# Designing a minibinder against the DHHA1 domain-containing protein from Thermoplasmatales

Target: MLSSIIDGNGKMGKNSVPVAYFLGFENLKQEMETNWKLFKTKIIDYTYRSLGEMFSTPHISYFYAPESEMAGAISGILMLYLADQTKPVIGFSVGKDETKVSSRGTRKLVSRGLNLSLVMRDASAAVGGSGGGHDIAAGAVIPKGKEIQFLETAEKIIETQIGKVQAKAR

Starting binder: DELEEIAREAYEKNVKFFYEDDGLEVPEDSFDDVLEEVREDLSELPPMTPEVEKLTIKILVFVIVLNKAKEYARNQ

Predicted complex (target, then binder):
């Protein structure tokens, strides 16, 4: 039965495109490959742009990207290769009505007390949004225009998480 | 060659990074596929300095490996 083919894919490797297969969208595969190449090109362009336009607070490195999927990838690249690894990276994708927030840290930062799930949850809630995720990588959605207010709250939370252990190093 | 050396170093670093920091696995024997895709992508980009090319290779490897890791995790 058609529903058992779609639902039972766990044993045969779950197929993320079973509906498209049954609709016979051969041009969908070509479109997906073209979109993938375009996505990679955009990631390259925006990573280089972010390098020139990266902003910093005492405990956060942050940047803007046009799309949330791209912000996630760029934050990982920046965290791995390019950003000050003593602080997490936050990426903003400003949409029509909402801003999507991506954040990325490292296991080293988490071992020092960083928990981005709590940061995203609490900083987004302070501006009327919502967020969460994992201690090392988390996201949020906030109202458009609240990016600076979000950062102010996130800065305080992150300072409490990682700064309180090393506050005497000054 | 030099491209392959840069790509291999980046590949190994990314596989370790995704496993240790994200708990994501990359399918075994993926490097040759990653390298081939990097070569194709670079052939379609304008000429660049060696320094820019090295960073561009690292960006491409990151994105390609992450995509493979996400697809692998989705199919588990």
């Amino acid at each position: 039965m058609l529903s058992s083919i779609i639902d039972g894919n766990g044993k045969m490797g779950k197929n993320s495109v079973p509906v498209a297969y049954f609709l016979g969208f051969e041009n969908l595969k070509q479109e997906m490959e073209t979109n993938w190449k375009l996505f990679k090109t955009k990631i390259i362009d925006y990573t280089y742009r972010s390098l020139g336009e990266m902003f910093s607070t005492p405990h956060i490195s942050y940047f803007y990207a046009p799309e949330s999927e791209m912000a996630g990838a760029i934050s990982g690249i920046l965290m791995l290769y390019l950003a000050d690894q003593t602080k997490p990276v936050i990426g903003f994708s400003v949409g029509k009505d909402e801003t999507k927030v991506s954040s990325r840290g490292t296991r080293k930062l988490v071992s020092r007390g960083l928990n981005l799930s709590l940061v995203m949850r609490d900083a987004s809630a302070a501006v009327g949004g919502s967020g969460g995720g994992h201690d090392i990588a988390a996201g949020a959605v906030i109202p458009k225009g609240k990016e600076i207010q979000f950062l102010e709250t996130a800065e305080k939370i992150i300072e409490t998480q990682i700064g309180k252990v090393q506050a005497k190093a000054r | 060659d030099e491209l392959e050396e840069i790509a291999r170093e980046a590949y190994e670093k990314n596989v370790k990074f995704f496993y240790e920091d994200d708990g994501l696995e990359v399918p075994e024997d993926s490097f040759d596929d990653v390298l081939e895709e990097v070569r194709e992508d670079l052939s379609e980009l304008p000429p660049m300095t060696p320094e820019v090319e090295k960073l561009t290779i690292k960006i491409l490897v990151f994105v390609i490996v992450l995509n493979k890791a996400k697809e692998y995790a989705r199919n588990q």

Every structure and every binding effect described here is a computational prediction; nothing was measured in the laboratory, so whether any of these designs really binds is unknown.

## The start of helix 1 and the target's L80 and Y81

Step 1 is L3->A, near the beginning of the binder's helix 1. L3 has no steady contact with the target. Predicted binding is unchanged, and the best design so far stays as it was. A3 makes no steady contact either, which fits a position that lies outside the interface.

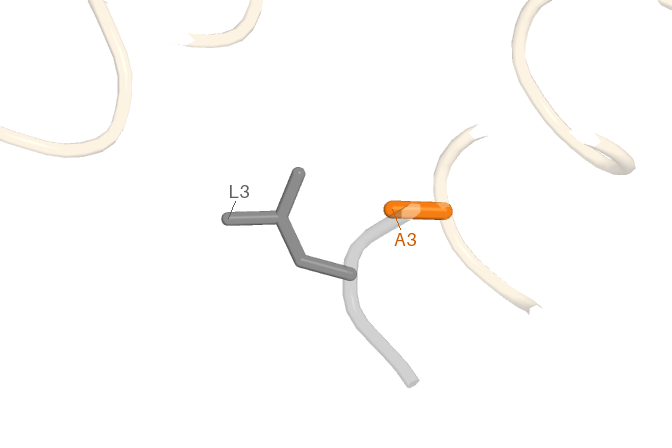
L3->A on the binder, with the old side chain in gray and the new one in orange; no target residue (blue) is close enough to be drawn. These views use one predicted model apiece and draw its polar contacts as dashes; the text follows the consensus of the predictions, so the two can differ.

Step 2 is N14->T, further along the same helix. N14 hydrogen-bonds to the target's Y81. With threonine there, predicted binding is improved, and T14 is carried forward. In this model T14 only lightly touches the target's L80 and Y81, while the binder's F62, on helix 3, gains packing against A73. The local contacts do not explain the gain, since a hydrogen bond appears to have been given up.

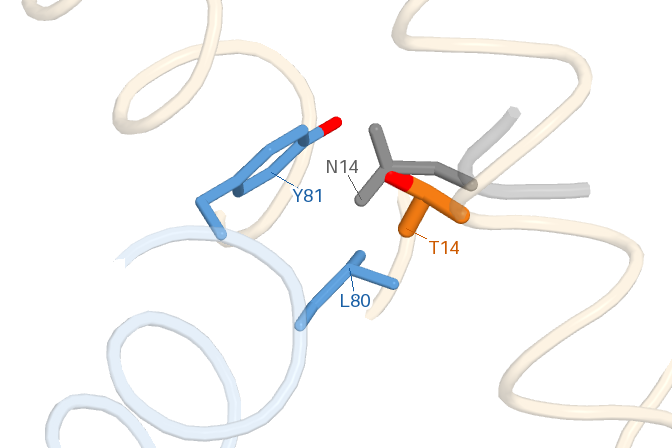
N14->T on the binder, beside the target's L80 and Y81.

## Helix 3 near A73, helix 1 near R104 and R107

Step 3 is K58->L/L66->W, both on helix 3. K58 packs on the target's Y81, and L66 makes only slight contact with A73. Predicted affinity neither rises nor falls, so neither replacement is kept. L58 still packs on Y81, and W66 now packs on K11 and A73. The larger aromatic side chain finds more to touch, but that extra contact brings no predicted benefit.

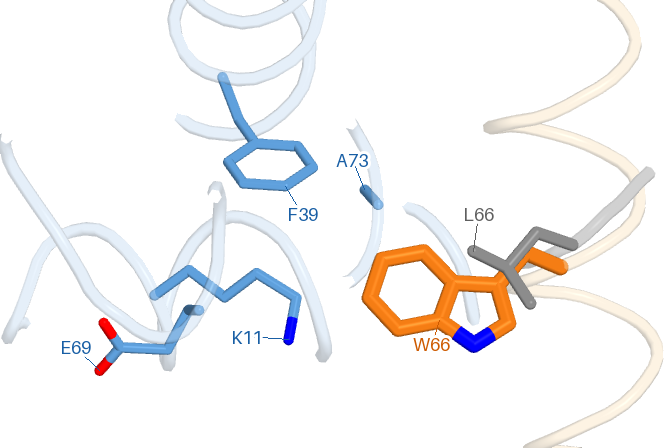
L66->W on the binder, near the target's K11, F39, E69 and A73.

Step 4 is D22->M/L45->K. D22, on helix 1, forms a salt bridge with the target's R104; L45, in a loop, lies at the margin of I44. This pair scores below the best design so far in predicted binding and is dropped. M22 packs on R104 but has no charge to pair with it, and K45 makes only marginal contact with T41 and I44. The binder's F17 also loses its packing on R104, and T56 its packing on I44. Loss of the charge pair is a likely contributor, though the two replacements are not separated.

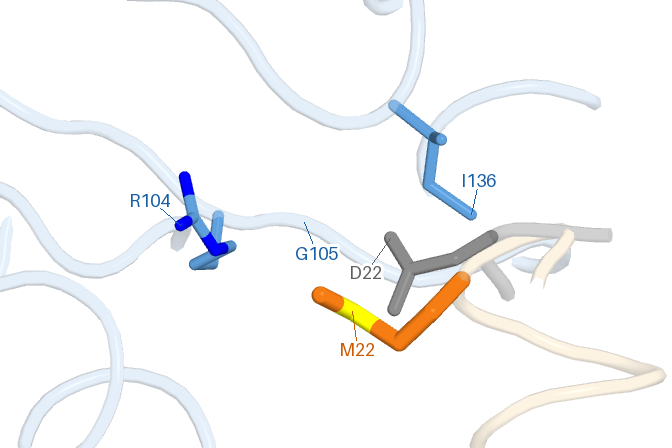
D22->M on the binder, with the old binder laid onto the new pose, near the target's R104, G105 and I136.

Step 5 is K13->E/D21->Y, both on helix 1. K13 packs on the target's L80 and Y81. D21 forms a salt bridge with R107 and packs on I136. Predicted binding is weaker, and the best design so far is retained. Y21 keeps hold of R107 through a hydrogen bond and packing, and still packs on I136. E13, by contrast, has little more than a brush with Y81, and T56 loses I44. The lost packing at position 13 may matter, but the pair leaves this open.

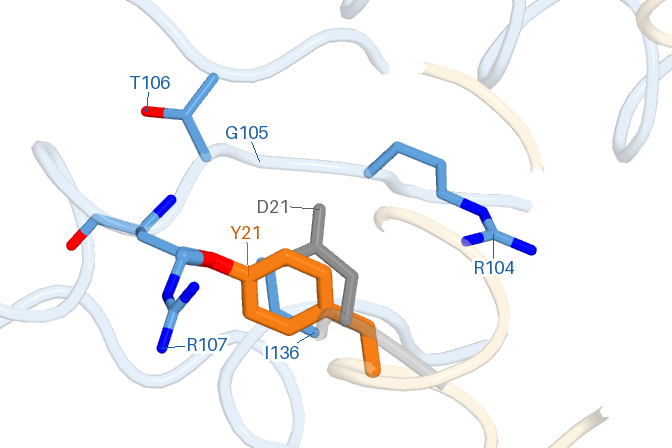
D21->Y on the binder, near the target's R104, G105, T106, R107 and I136.

Step 6 is A10->Y/F17->D, again on helix 1. A10 sits at the edge of Y81, whereas F17 packs on the target's G76, L80 and R104. Predicted affinity falls by a large margin, and neither replacement is carried forward. Y10 packs on Y81, but D17 is left with only a slight contact to R107. The binder also shifts: K13 loses L80 and Y81, and E40 loses its salt bridge with K37. F18 gains R104 and V52 gains packing on Y48, while R74 comes close to K29, which has the same charge. A small, charged aspartate probably cannot replace the hydrophobic packing of phenylalanine.

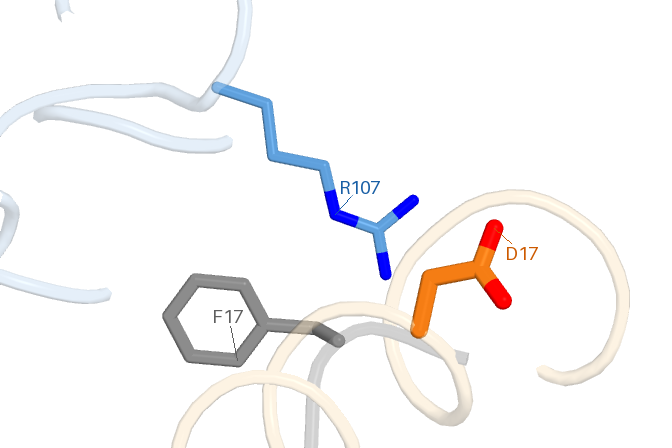
F17->D on the binder, with the old binder laid onto the new pose, near the target's R107.

## Position 13 and the middle of helix 3

Step 7 is K13->R/N67->E. K13 packs on the target's L80 and Y81, and N67, on helix 3, packs on W36. The predicted binding holds level with the best design so far, which therefore stays in place. R13 keeps both packing contacts and adds a hydrogen bond to the backbone of L80; E67 still packs on W36. Arginine resembles lysine in length and charge, which may be why the exchange is tolerated.

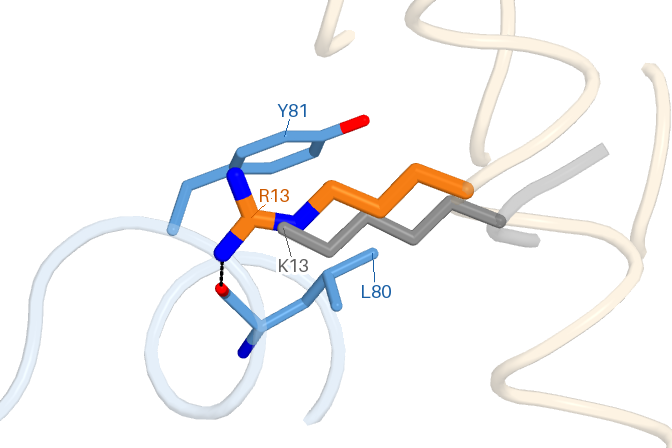
K13->R on the binder, against the target's L80 and Y81.

Step 8 is I59->Y/V63->Q, in the middle of helix 3. I59 packs on the target's I44, T47, Y48 and I77; V63 packs on W36, F39 and I43. Predicted binding is reduced severely, and both original residues remain. The model no longer places the binder reliably, so the new side chains' contacts cannot be read. A bulky tyrosine and a polar glutamine are plausible misfits among these largely hydrophobic neighbors, but their separate effects are unknown.

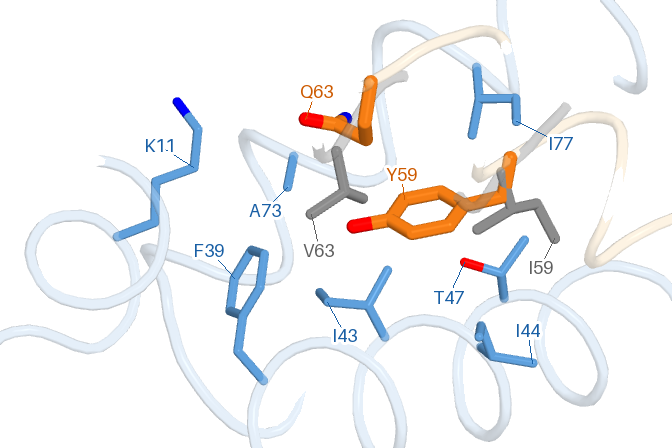
I59->Y/V63->Q on the binder, near the target's K11, F39, I43, I44, T47, A73 and I77.

## Helix 1 near T106, and the ends of helices 2 and 3

Step 9 is D21->N/K70->L. D21 forms a salt bridge with the target's R107 and packs on I136, while K70, late in helix 3, has no steady target contact. The pair scores above the best design so far in predicted binding, and both replacements are carried forward. N21 packs on T106, and its side chain hydrogen-bonds to the backbone of R107. L70 packs on F22, F25 and E26. The pose shifts: A10 gains a backbone hydrogen bond to Y81, F17 gains M79 and E40 packs on K37, while V63 loses F39. A leucine beside two phenylalanines is a sensible hydrophobic match, though the gain belongs to the pair.

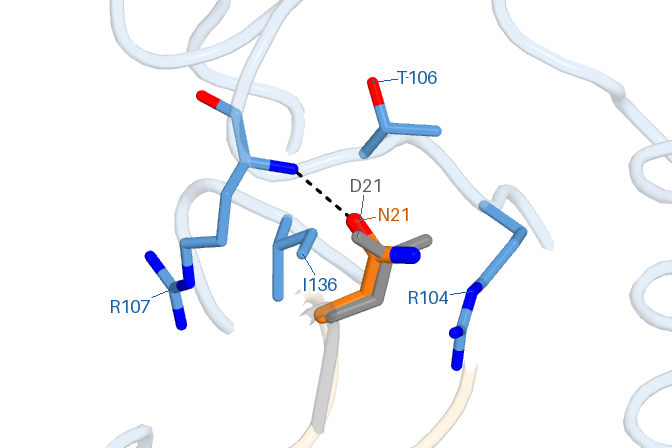
D21->N on the binder, with the old binder laid onto the new pose, near the target's R104, T106, R107 and I136.

Step 10 is E37->Q/N67->R. E37, on helix 2, hydrogen-bonds to the target's W36 and forms a salt bridge with K40. N67 hydrogen-bonds to K29 and packs on K29 and W36. Predicted affinity increases, and Q37 and R67 both join the best design so far. Q37 hydrogen-bonds to W36 and K40, and R67 packs on M32 and W36. Nearby, I59 gains I43, V63 regains F39 and I64 gains W36; in exchange, E40 loses its packing on K37, V63 loses F25 and I64 loses K40. Arginine's longer side chain may help it reach M32, but the two replacements are not tested apart.

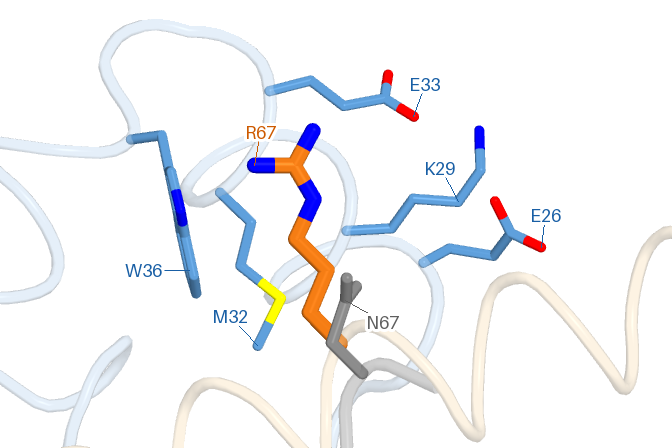
N67->R on the binder, near the target's E26, K29, M32, E33 and W36.

## The hydrophobic face of helix 3 and the loop at L24

Step 11 is F62->L/I64->A. F62 packs on the target's A73, G76, I77 and L80, and I64 packs on W36. Predicted binding is far weaker, so F62 and I64 stay. L62 keeps only I77, and A64 has no steady contact. Q37 loses its hydrogen bond to W36, E44 its salt bridge with K37, and I59 its packing on I43. Smaller side chains probably leave too little hydrophobic contact here, although the share of each is unresolved.

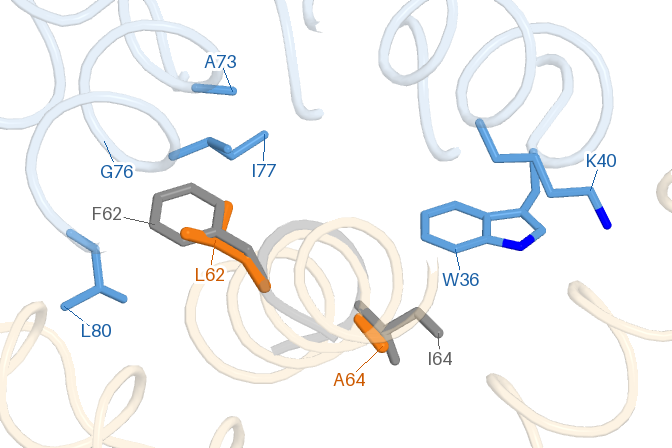
F62->L/I64->A on the binder, near the target's W36, K40, A73, G76, I77 and L80.

Step 12 is L24->S/V52->M. L24, in a loop, has no steady target contact, and V52, on helix 3, makes a backbone hydrogen bond to the target's Y48. Predicted affinity drops sharply, and the pair is not kept. S24 still has no steady contact, and M52 keeps the backbone hydrogen bond. Elsewhere, the binder's F18 gains the target's F22, while D22 loses its salt bridge with R104. That loss may contribute, but the contacts at the replaced positions do not account for so large a drop.

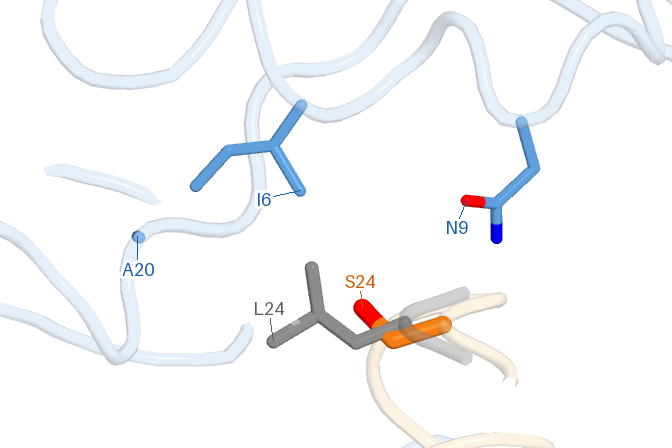
L24->S on the binder, near the target's I6, N9 and A20.

## Positions 22, 21 and 17 around R104

Step 13 is D22->Q alone. D22 forms a salt bridge with the target's R104. Predicted binding is much reduced, and D22 is retained. Q22 hydrogen-bonds to Y21 and to the backbone of G105, and packs on I77. The pose shifts: F17 exchanges M79 and R104 for I77, Y81 and Q85, and K13 loses L80. Glutamine is polar but uncharged, so it cannot replace the salt bridge, a likely part of the loss.

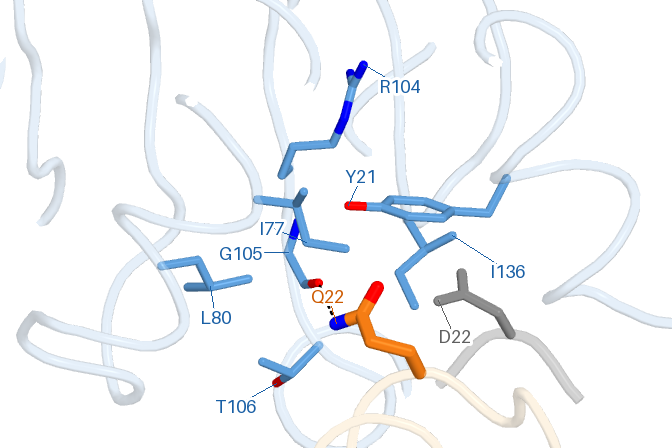
D22->Q on the binder, near the target's Y21, I77, L80, R104, G105, T106 and I136.

Step 14 is N21->H/V63->L. N21 packs on the target's T106 and hydrogen-bonds to the backbone of R107; V63 packs on W36, F39 and I43. The combination scores below the best design so far in predicted binding, which carries on without it. H21 keeps the hydrogen bond and packs on both T106 and R107. L63 packs on K40 and I43 but loses W36 and F39, and I59 loses I43. The larger leucine may fit this spot less well than valine, though histidine's effect is not isolated.

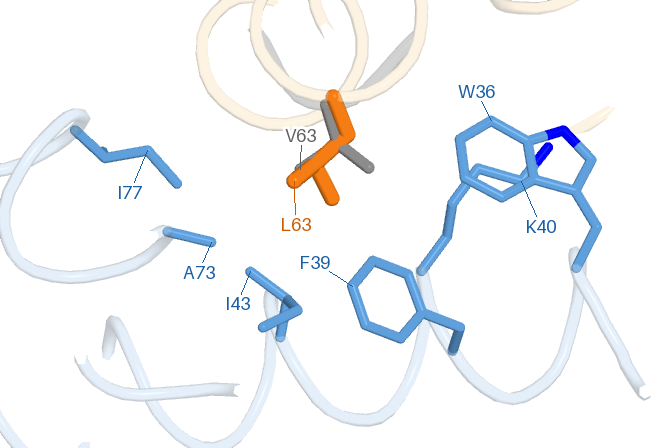
V63->L on the binder, near the target's W36, F39, K40, I43, A73 and I77.

Step 15 is D22->S, returning to the residue that pairs with the target's R104. Predicted affinity decreases, and the aspartate stays. S22 packs on the target's Y21 and F22 instead. The binder shifts, with F17 losing M79 and R104 but gaining Y81 and Q85, K13 losing L80, and N21 gaining the target's Y21. Serine is small and uncharged, so the lost charge pair is again a reasonable explanation.

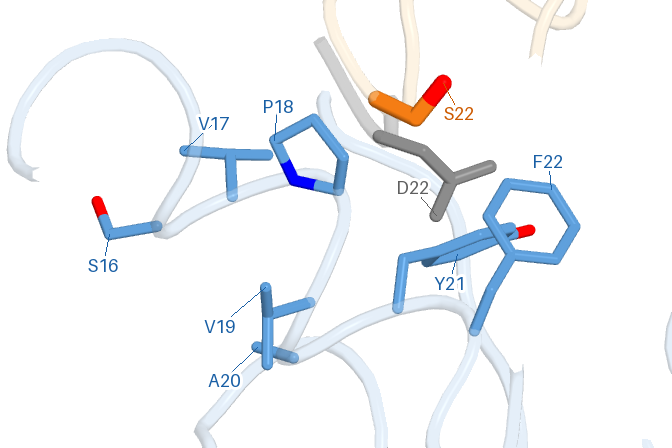
D22->S on the binder, near the target's S16, V17, P18, V19, A20, Y21 and F22.

Step 16 is F17->H. F17 packs on the target's M79, L80 and R104. Predicted binding is weaker with histidine, and F17 is kept. H17 packs only on L80, although N21 gains I136. Histidine is aromatic but smaller and more polar than phenylalanine, which may explain the poorer packing.

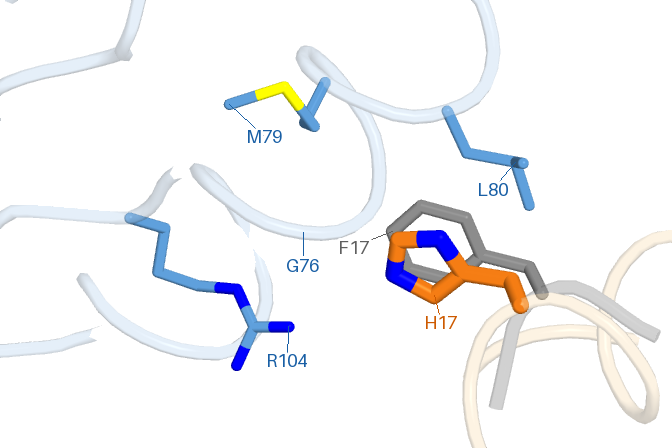
F17->H on the binder, near the target's G76, M79, L80 and R104.

## The best design overall

The best design is the one reached at step 10, combining N14->T, D21->N/K70->L and E37->Q/N67->R. Its predicted binding is far stronger than that of the starting binder, and its modelled interface is confident. Here T14 does hydrogen-bond to the target's Y81.

Best binder: DELEEIAREAYEKTVKFFYENDGLEVPEDSFDDVLEQVREDLSELPPMTPEVEKLTIKILVFVIVLRKALEYARNQ

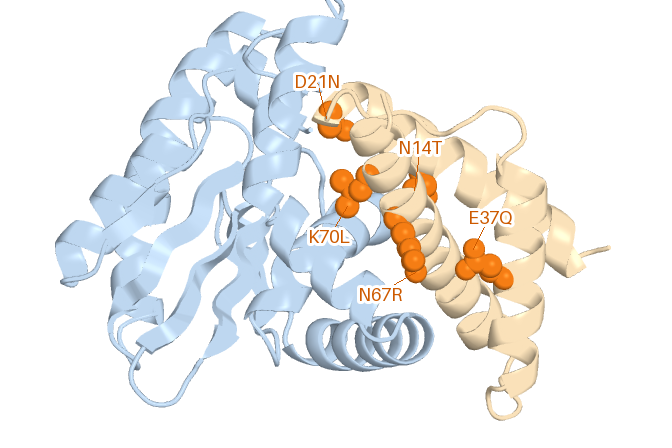
The whole complex, with the target in pale blue, the binder in pale orange and the side chains that differ from the starting binder as orange spheres.

## What this target wants from a binder

The predictions favor a hydrophobic helix 3 against the target's helices. I59, V63, F62 and I64 cover a surface that includes W36, F39, I43, I44 and I77. Polar, oversized or shortened side chains there accompany losses, although always in pairs. L70 adds a plausible hydrophobic contact near F25.

On helix 1, position 17 favors phenylalanine against M79, L80 and R104; histidine alone is predicted to be worse, as is the pair containing aspartate. Position 22 favors aspartate opposite R104: glutamine and serine each lower predicted binding alone, and methionine does so in a pair. Position 13 appears to suit a long, positively charged side chain that packs on L80 and Y81. Threonine at 14 is favored on its own evidence, though its benefit is not explained. Asparagine at 21 and arginine at 67 belong to favorable pairs, so their individual value is less certain.

On helix 2, E40, D41 and E44 place negative charge near the target's K37 and K40, a sensible match that was not tested directly. Q37 shows that a neutral side chain can serve beside them. The predictions advise against giving up the charge at D22 or the hydrophobic bulk at F17, and against assuming that more contact always helps: W66 gains contacts without any predicted improvement.